The target is a DUF1801 domain-containing protein from a Chloroflexota bacterium.

Target sequence: MADSAALEAGVNRLLEEHPPGLQAIERALRATIQAAFPSAIEQVDFGNKLIAFGHSMKIRGLLFAIIAHKEHVNLQLADGADLADPTGLIEGTGKRIRHVKIRSVEAASSPGVVALILAQLAARPAA

Starting binder sequence: QEEPDLLVFLLGGIESGEKGTEEEEKDTFKKLYESFGSPEEAIKIMKEYSNSEKLIKRFEEFLKKQ

In silico complex, binder last:
């Protein structure tokens, strides 16, 4: 029994309840994160309706989350308040955690989003 | 400890109003209170991640009722 099968089943159960357009965006964003961060520990949290990615699931090891909203998908960035954002994609008001609103499958793999994912990885390396 | 730490990703939604119903806020506060072992530690984390004095005050008031 592989843990990856349980993870995929959990991702599918979470995403299947979303409108098809949002589900497509979430899957594209997940693939973008996985491509940039192949060593990610990934966890579905049904109670909070998110998918988390990190070096660990502890607060200092968490890097990203995917959270669906009514008409867009948020990429949460653990250090978003401190990342360089030359194209102005980062939104939010938190002291550390900020987000990017993603409204299309194409945007989920855009160069701007990829650059922010890489910047977050660089800002919070593995312990 | 593992699941409680994920809750910090939700604070941004509460502050922005995207997920800030009173019911959702209270549920998040309860999870934070239960997750960090003491009210003092929970308040420290809330202050580390939030710019909102109003949100922090509401959390402190919630803790007094526990």
């Amino acid at each position: 029994m592989a843990d990856s099968a349980a993870l995929e089943a959990g991702v599918n159960r979470l995403l299947e309840e979303h409108p098809p357009g949002l589900q497509a965006i979430e899957r594209a964003l997940r693939a973008t994160i996985q491509a940039a961060f192949p060593s990610a520990i990934e966890q579905v949290d049904f109670g909070n309706k998110l998918i988390a990615f990190g070096h660990s699931m502890k607060i200092r090891g968490l890097l990203f989350a995917i959270i669906a909203h009514k008409e867009h998908v948020n990429l949460q960035l653990a250090d978003g308040a401190d990342l360089a954002d030359p194209t102005g994609l980062i939104e939010g008001t938190g002291k550390r955690i900020r987000h990017v609103k993603i409204r299309s499958v194409e945007a989920a793999s855009s160069p701007g989003v990829v650059a922010l994912i890489l910047a977050q990885l660089a800002a919070r390396p593995a312990a | 400890q593992e699941e409680p730490d994920l809750l910090v990703f939700l604070l941004g939604g509460i502050e922005s109003g995207e997920k800030g119903t009173e019911e959702e806020e209270k549920d998040t506060f309860k999870k934070l209170y239960e997750s960090f072992g003491s009210p003092e530690e929970a308040i420290k984390i809330m202050k580390e991640y939030s710019n909102s004095e109003k949100l922090i005050k509401r959390f402190e008031e919630f803790l007094k009722k526990q």

Every structure and binding effect described here is predicted by computation rather than measured.

Does p.Asp5Glu + p.Leu6Ala gain or lose predicted affinity relative to the starting binder? It gains, and becomes the parent sequence for the next round. The starting binder has no reliable placement on the target. Now, in its first helix, Glu5 rests against the target's Lys58 and Ile59 and hydrogen-bonds to the Ile59 backbone, while Ala6 meets target Leu50. The mutations arrive together, so neither can claim the credit alone.

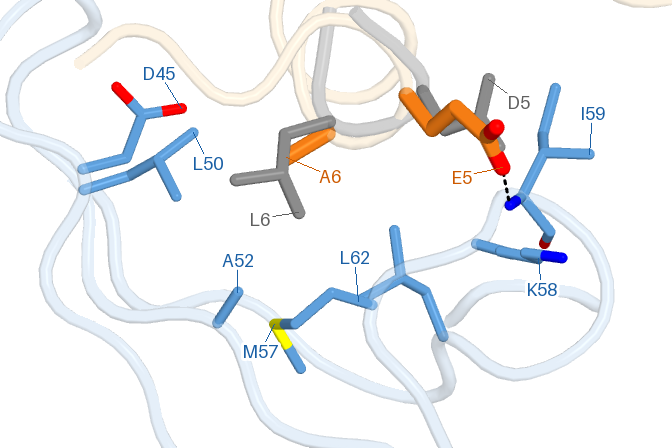
Mutations p.Asp5Glu + p.Leu6Ala, with old side chains gray, new ones orange, and target residues including Leu50, Lys58 and Ile59 blue. The close-ups each come from a single predicted structure, whose polar contacts are dashed; a bond that most other predictions lack is treated as absent in the text.

Is p.Glu5Pro a predicted upgrade over the parent sequence? No, it is a downgrade, and Glu5 stays. Proline gives up the packing and hydrogen bond at target Lys58 and Ile59, only grazing Met57 and Leu62. Its short, nonpolar ring probably cannot replace glutamate's reach or bonding.

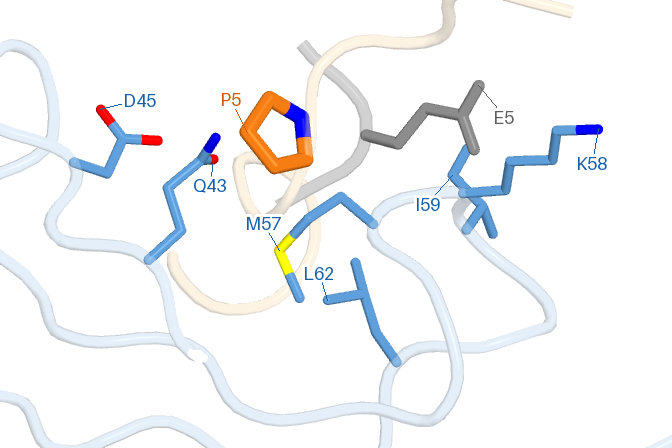
Mutation p.Glu5Pro, with target Met57, Lys58, Ile59 and Leu62.

Suppose we need predicted binding at least as good as the parent sequence's: does p.Glu3Ala clear that bar? Yes, it surpasses it and is kept. Glu3, in the binder's opening loop, only brushes target Gln43, Asp45 and Met57. Ala3 settles against Gln43 and Met57, and its backbone hydrogen-bonds to Asp45. Ala6 also reaches target Leu62. A small, uncharged residue plausibly lets the loop approach the acidic Asp45, although binder Glu2 now lies close to that like charge.

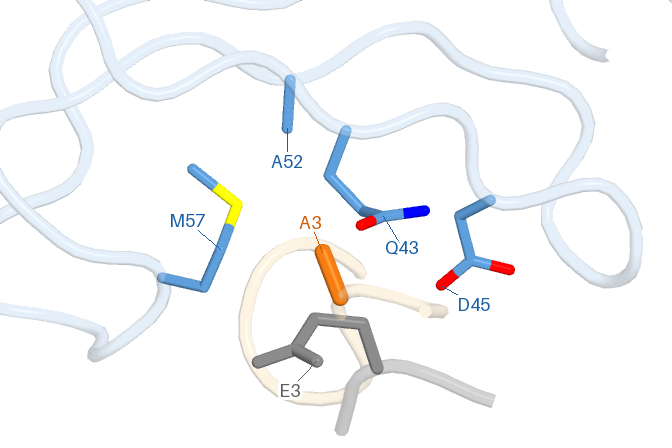
Mutation p.Glu3Ala, with target Gln43, Asp45 and Met57.

Is the p.Glu18Asp version predicted to be a better binder? No, the two are on par, and Glu18 remains. In the loop after the first helix, the shorter aspartate loses the hydrogen bond to target His69 and finds no lasting replacement. That bond seems to contribute little.

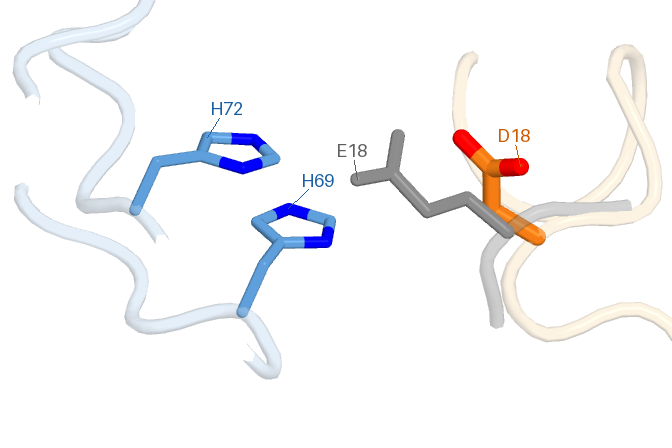
Mutation p.Glu18Asp, with target His69 and His72.

Should we prioritize p.Glu2Asn when choosing binders to make? There is no particular reason to, since predicted binding is essentially unchanged. Asparagine removes the like charge beside target Asp45 but also loses the packing there, merely skimming Gln43, Val44 and Asp45. The effects may cancel, and Glu2 stays.

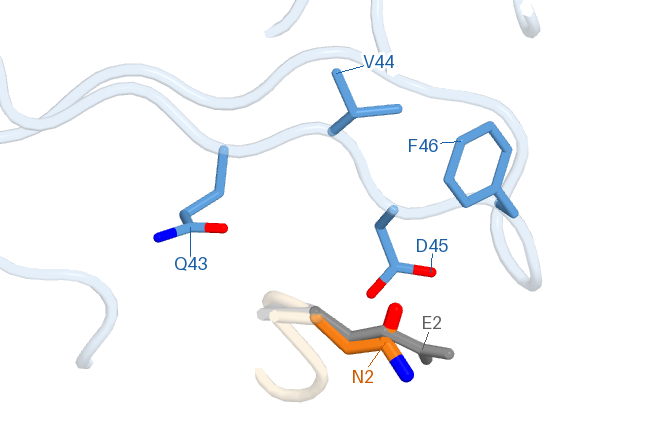
Mutation p.Glu2Asn, with target Gln43, Val44 and Asp45.

Is the p.Ala6Glu variant predicted to bind less well than the parent sequence? Yes, far less well, and it is dropped. Ala6 fits against target Leu50 and Leu62, whereas with Glu6 the binder has no dependable placement. Pressing a larger, charged side chain against these leucines is likely costly.

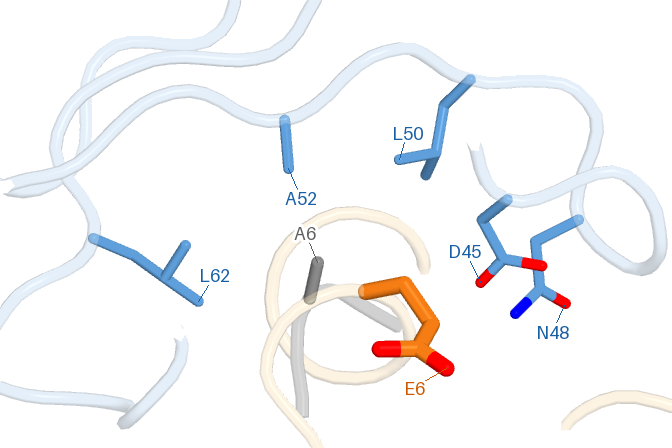
Mutation p.Ala6Glu, with target Asp45, Leu50 and Leu62.

Does p.Gln1Asn + p.Lys31Asn gain or lose predicted affinity? Neither, so the parent sequence stands. Gln1 hardly reaches target Gln43 and Val44, while Asn1 leans on Asp45. In the binder's second helix, Lys31 hydrogen-bonds to target Asn48 and the Gly47 backbone, but Asn31 only grazes Asn48. Either these contacts matter little or the changes offset each other.

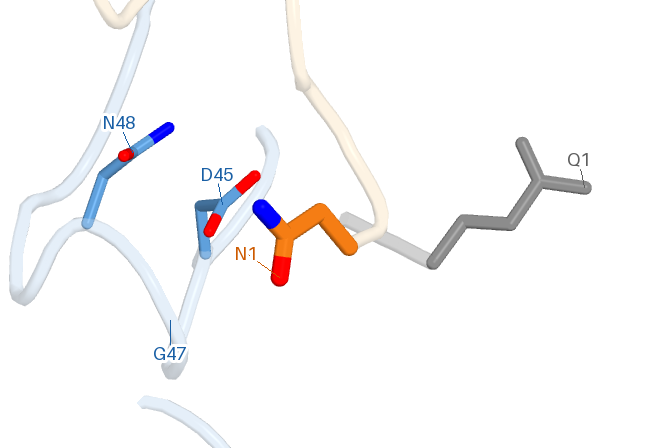
Mutation p.Gln1Asn, with the old binder laid onto the new pose and target Asp45, Gly47 and Asn48.

Is p.Phe9Met + p.Leu10Ile an upgrade for predicted binding? No, it is a downgrade, and both mutations are discarded. Phe9, in the first helix, nestles among target Leu62, Phe64, Ala65, Gln76, Ala78 and Ile97, with its backbone hydrogen-bonded to Gln76. Met9 keeps all this except Leu62. Leu10 packs against target Asn48, which Ile10 scarcely touches. Hydrogen bonds from binder Ala3 to target Asp45 and binder Glu15 to target Thr93 also disappear. The helix probably sits less snugly, though either mutation could be responsible.

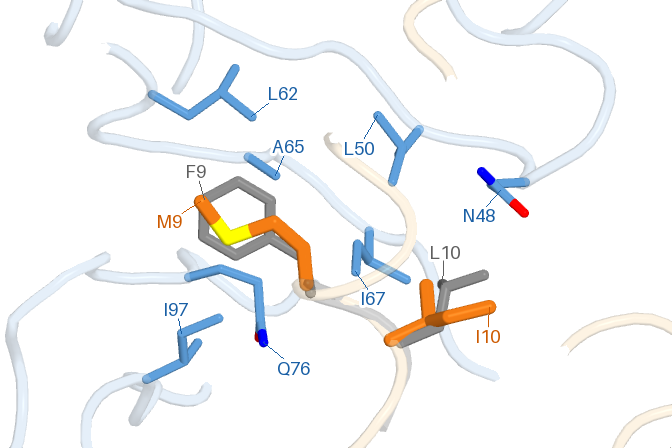
Mutations p.Phe9Met + p.Leu10Ile, with target Asn48, Leu62, Ala65, Gln76 and Ile97.

Does p.Lys31Phe at least match the parent sequence's predicted binding? No, it falls far short, so Lys31 stays. The ring lies against target Gly47 and Asn48 but cannot make lysine's hydrogen bonds. Binder Ala3 also loses its bond to target Asp45, and binder Phe36 leaves target Ile59. Since the earlier variant with Asn31 tolerates losing lysine's bonds, the likelier problem is a bulky ring disturbing the wider fit.

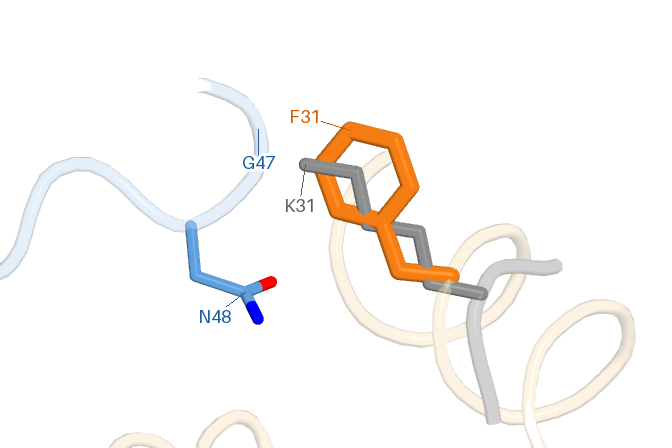
Mutation p.Lys31Phe, with target Gly47 and Asn48.

Does p.Glu18Arg make a better binder in the predictions? No, they are on par, and we retain Glu18. Arginine trades the hydrogen bond to target His69 for a glancing contact. With both shortening and charge reversal tolerated, this position appears undemanding in the current parent sequence.

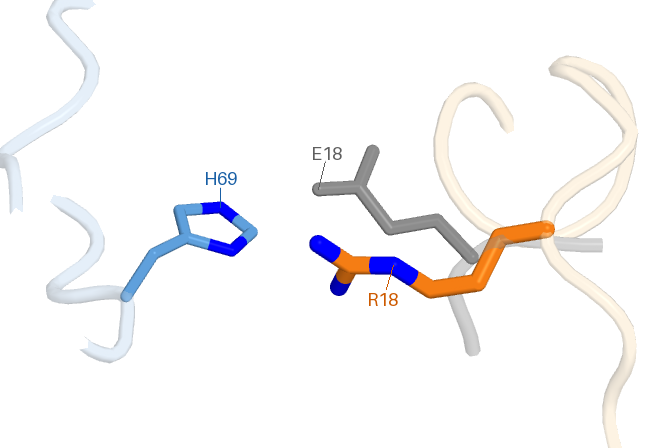
Mutation p.Glu18Arg, with the old binder laid onto the new pose and target His69.

Does p.Lys19Glu deserve priority? Not particularly, as predicted binding holds level and Lys19 stays. This loop lysine brushes target Ala68 and His69, while glutamate packs against His69. An added contact need not bring an added benefit.

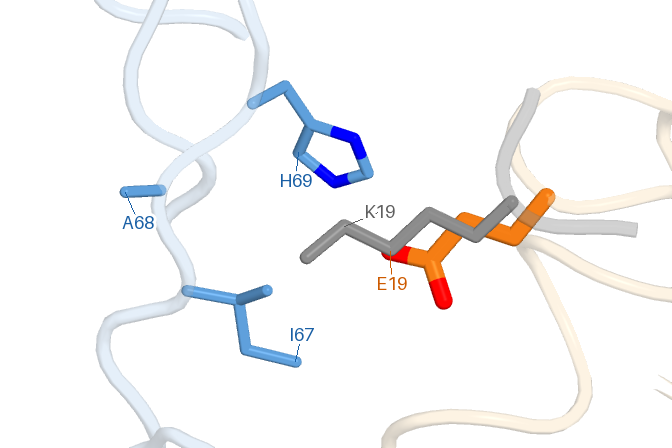
Mutation p.Lys19Glu, with target Ala68 and His69.

Is p.Gly12Asp + p.Phe62Trp expected to bind less well? No, it is predicted to bind better, and both mutations enter the parent sequence. Gly12, in the first helix, has no stable contact, whereas Asp12 hydrogen-bonds to target Gln76 and His99 and packs against Ile97 and Arg98. Binder Phe9 also reaches target Leu63, and binder Glu18 forms a salt bridge with target Lys101. Position 62, in the fourth helix, has no steady contact as either residue. Aspartate's polar partners offer the more visible explanation, but tryptophan could contribute through the fold.

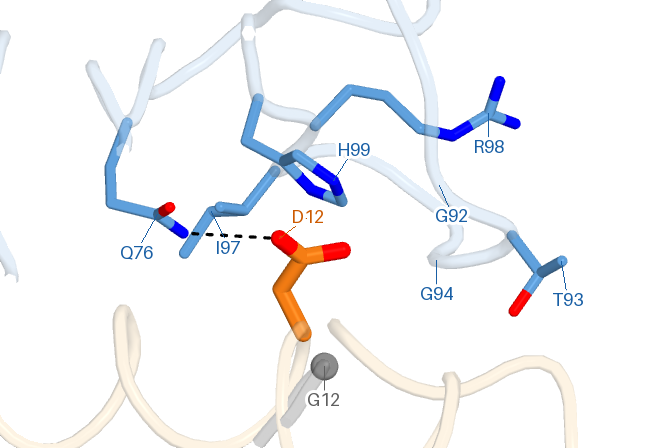
Mutation p.Gly12Asp, with target Gln76, Ile97, Arg98 and His99.

Does p.Gln1Met raise or lower predicted affinity? Neither, and Gln1 remains. Both residues hydrogen-bond to target Gln43 through their own backbone, which may explain why the side chain matters so little.

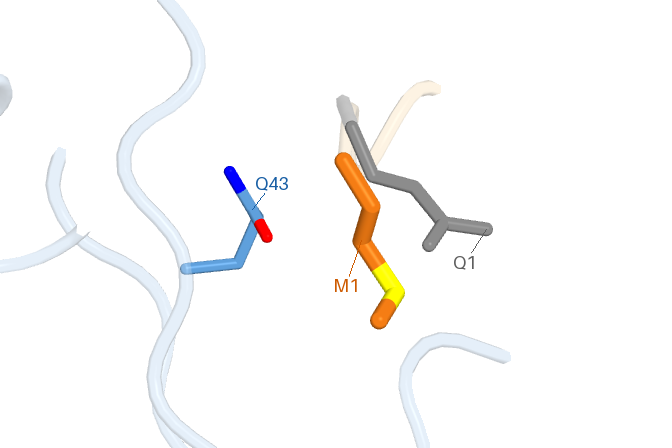
Mutation p.Gln1Met, with target Gln43.

Is p.Gly13Leu a predicted upgrade over the parent sequence? Yes, and it carries forward. Gly13 makes no lasting contact, but leucine extends from the first helix to target Ile67, His69, Gln76 and His99. Binder Glu18 gains a hydrogen bond to target His99, while binder Lys19 loses one to the target's Ala68 backbone. Leucine probably fills vacant space, and it also favors a helix more than glycine does.

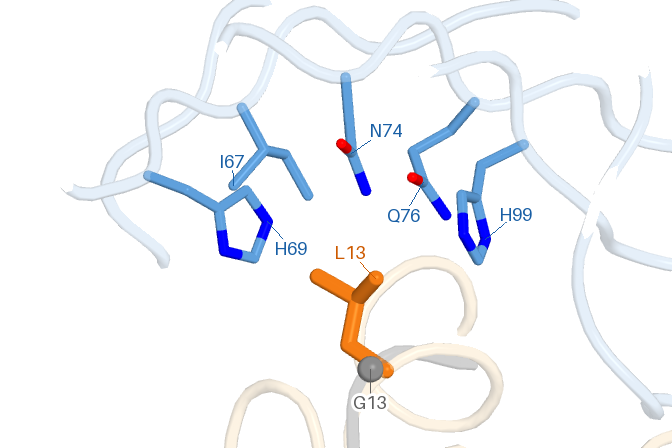
Mutation p.Gly13Leu, with target Ile67, His69, Gln76 and His99.

Does p.Gln1Leu + p.Phe9Ser meet the parent sequence's standard for predicted binding? No, it falls far short and is set aside. Position 1 has no steady contact before or after. Ser9 abandons phenylalanine's largely nonpolar pocket and hydrogen-bonds to target Asn48 instead. The binder shifts: its Pro4 meets target Met57 and Leu62, while its Glu5 loses a salt bridge with target Lys58 and approaches the like-charged Asp45. Losing the aromatic anchor is the probable cause, although that mutation is not tested alone.

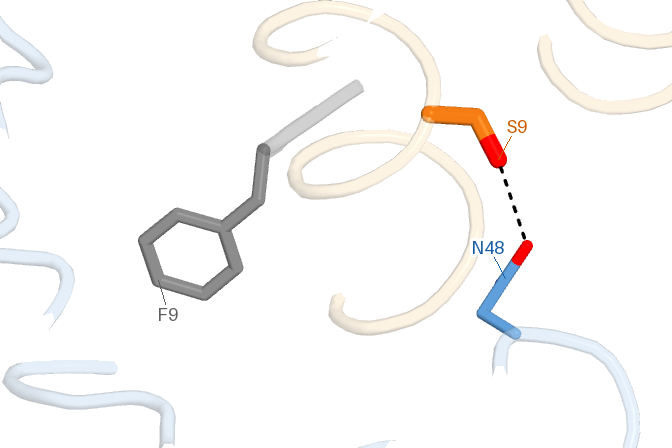
Mutation p.Phe9Ser, with the old binder laid onto the new pose and target Asn48.

Is p.Lys31Asn on its own a better predicted binder? No, it is on par, so Lys31 stays. Asparagine keeps a hydrogen bond to target Asn48 but loses the packing there and the bond to Gly47. Binder Leu10 and Lys19 reach target Ile67, and binder Glu18 exchanges target His99 and Lys101 for His72. Position 31 apparently accepts a smaller polar residue.

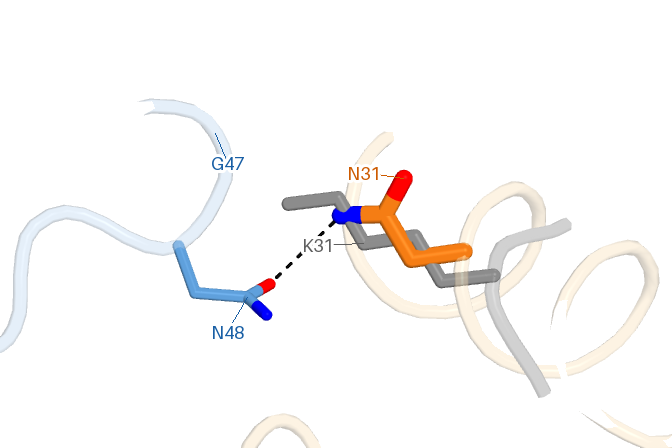
Mutation p.Lys31Asn, with target Gly47 and Asn48.

Should we prioritize p.Leu7Val? Yes, predicted binding rises, and the mutation is kept. At this first-helix position, both residues only skim target Asn48. Binder Glu18 gains a hydrogen bond to target His72 but loses its salt bridge with Lys101, and binder Lys31 lets go of target Asn48. These contacts do not explain the gain.

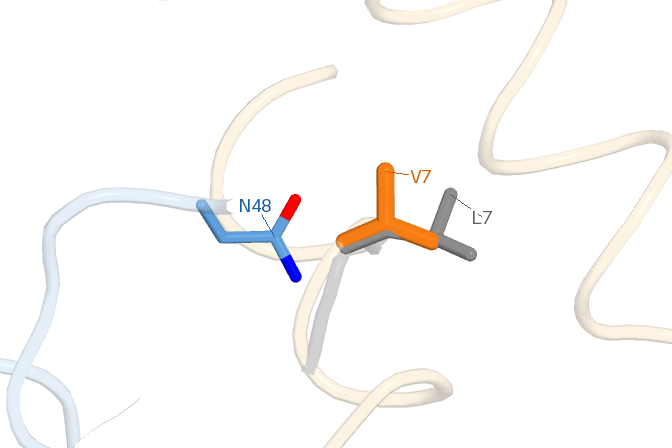
Mutation p.Leu7Val, with target Asn48.

The best design overall carries p.Glu3Ala + p.Asp5Glu + p.Leu6Ala + p.Leu7Val + p.Gly12Asp + p.Gly13Leu + p.Phe62Trp. It is predicted to bind far better than the starting binder, with a confidently modelled interface.

Final binder sequence: QEAPEAVVFLLDLIESGEKGTEEEEKDTFKKLYESFGSPEEAIKIMKEYSNSEKLIKRFEEWLKKQ

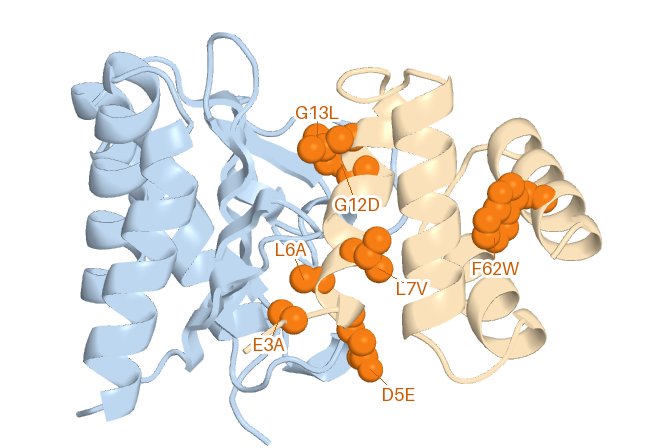
The final complex, with the target pale blue, the binder pale orange, and side chains that differ from the start as orange spheres.

So what does this target want from a binder? The predictions favor an interface built on the first helix, with aromatic Phe9 in the pocket around target Leu62, Phe64 and Ile97, and hydrophobic Leu13 against target Ile67 and His99. They favor designs with acidic Glu5 reaching target Lys58 and Ile59, and Asp12 bonding to target Gln76 and His99. Small alanines suit binder position 3, beside target Gln43 and Met57, and position 6, beside target Leu50. Valine is preferred to leucine at 7, for unclear reasons.

The binder's third helix adds untested support, with Glu48 forming salt bridges to target Arg60 and Arg96, and Tyr49 resting on target Ile59, Arg96 and Ile97. Binder positions 1, 2, 18 and 19 look tolerant, and 31 accepts polar lysine or asparagine. The predictions argue against proline at 5, glutamate at 6 and a bulky aromatic at 31 and, on evidence from paired mutations, against giving up the ring at 9.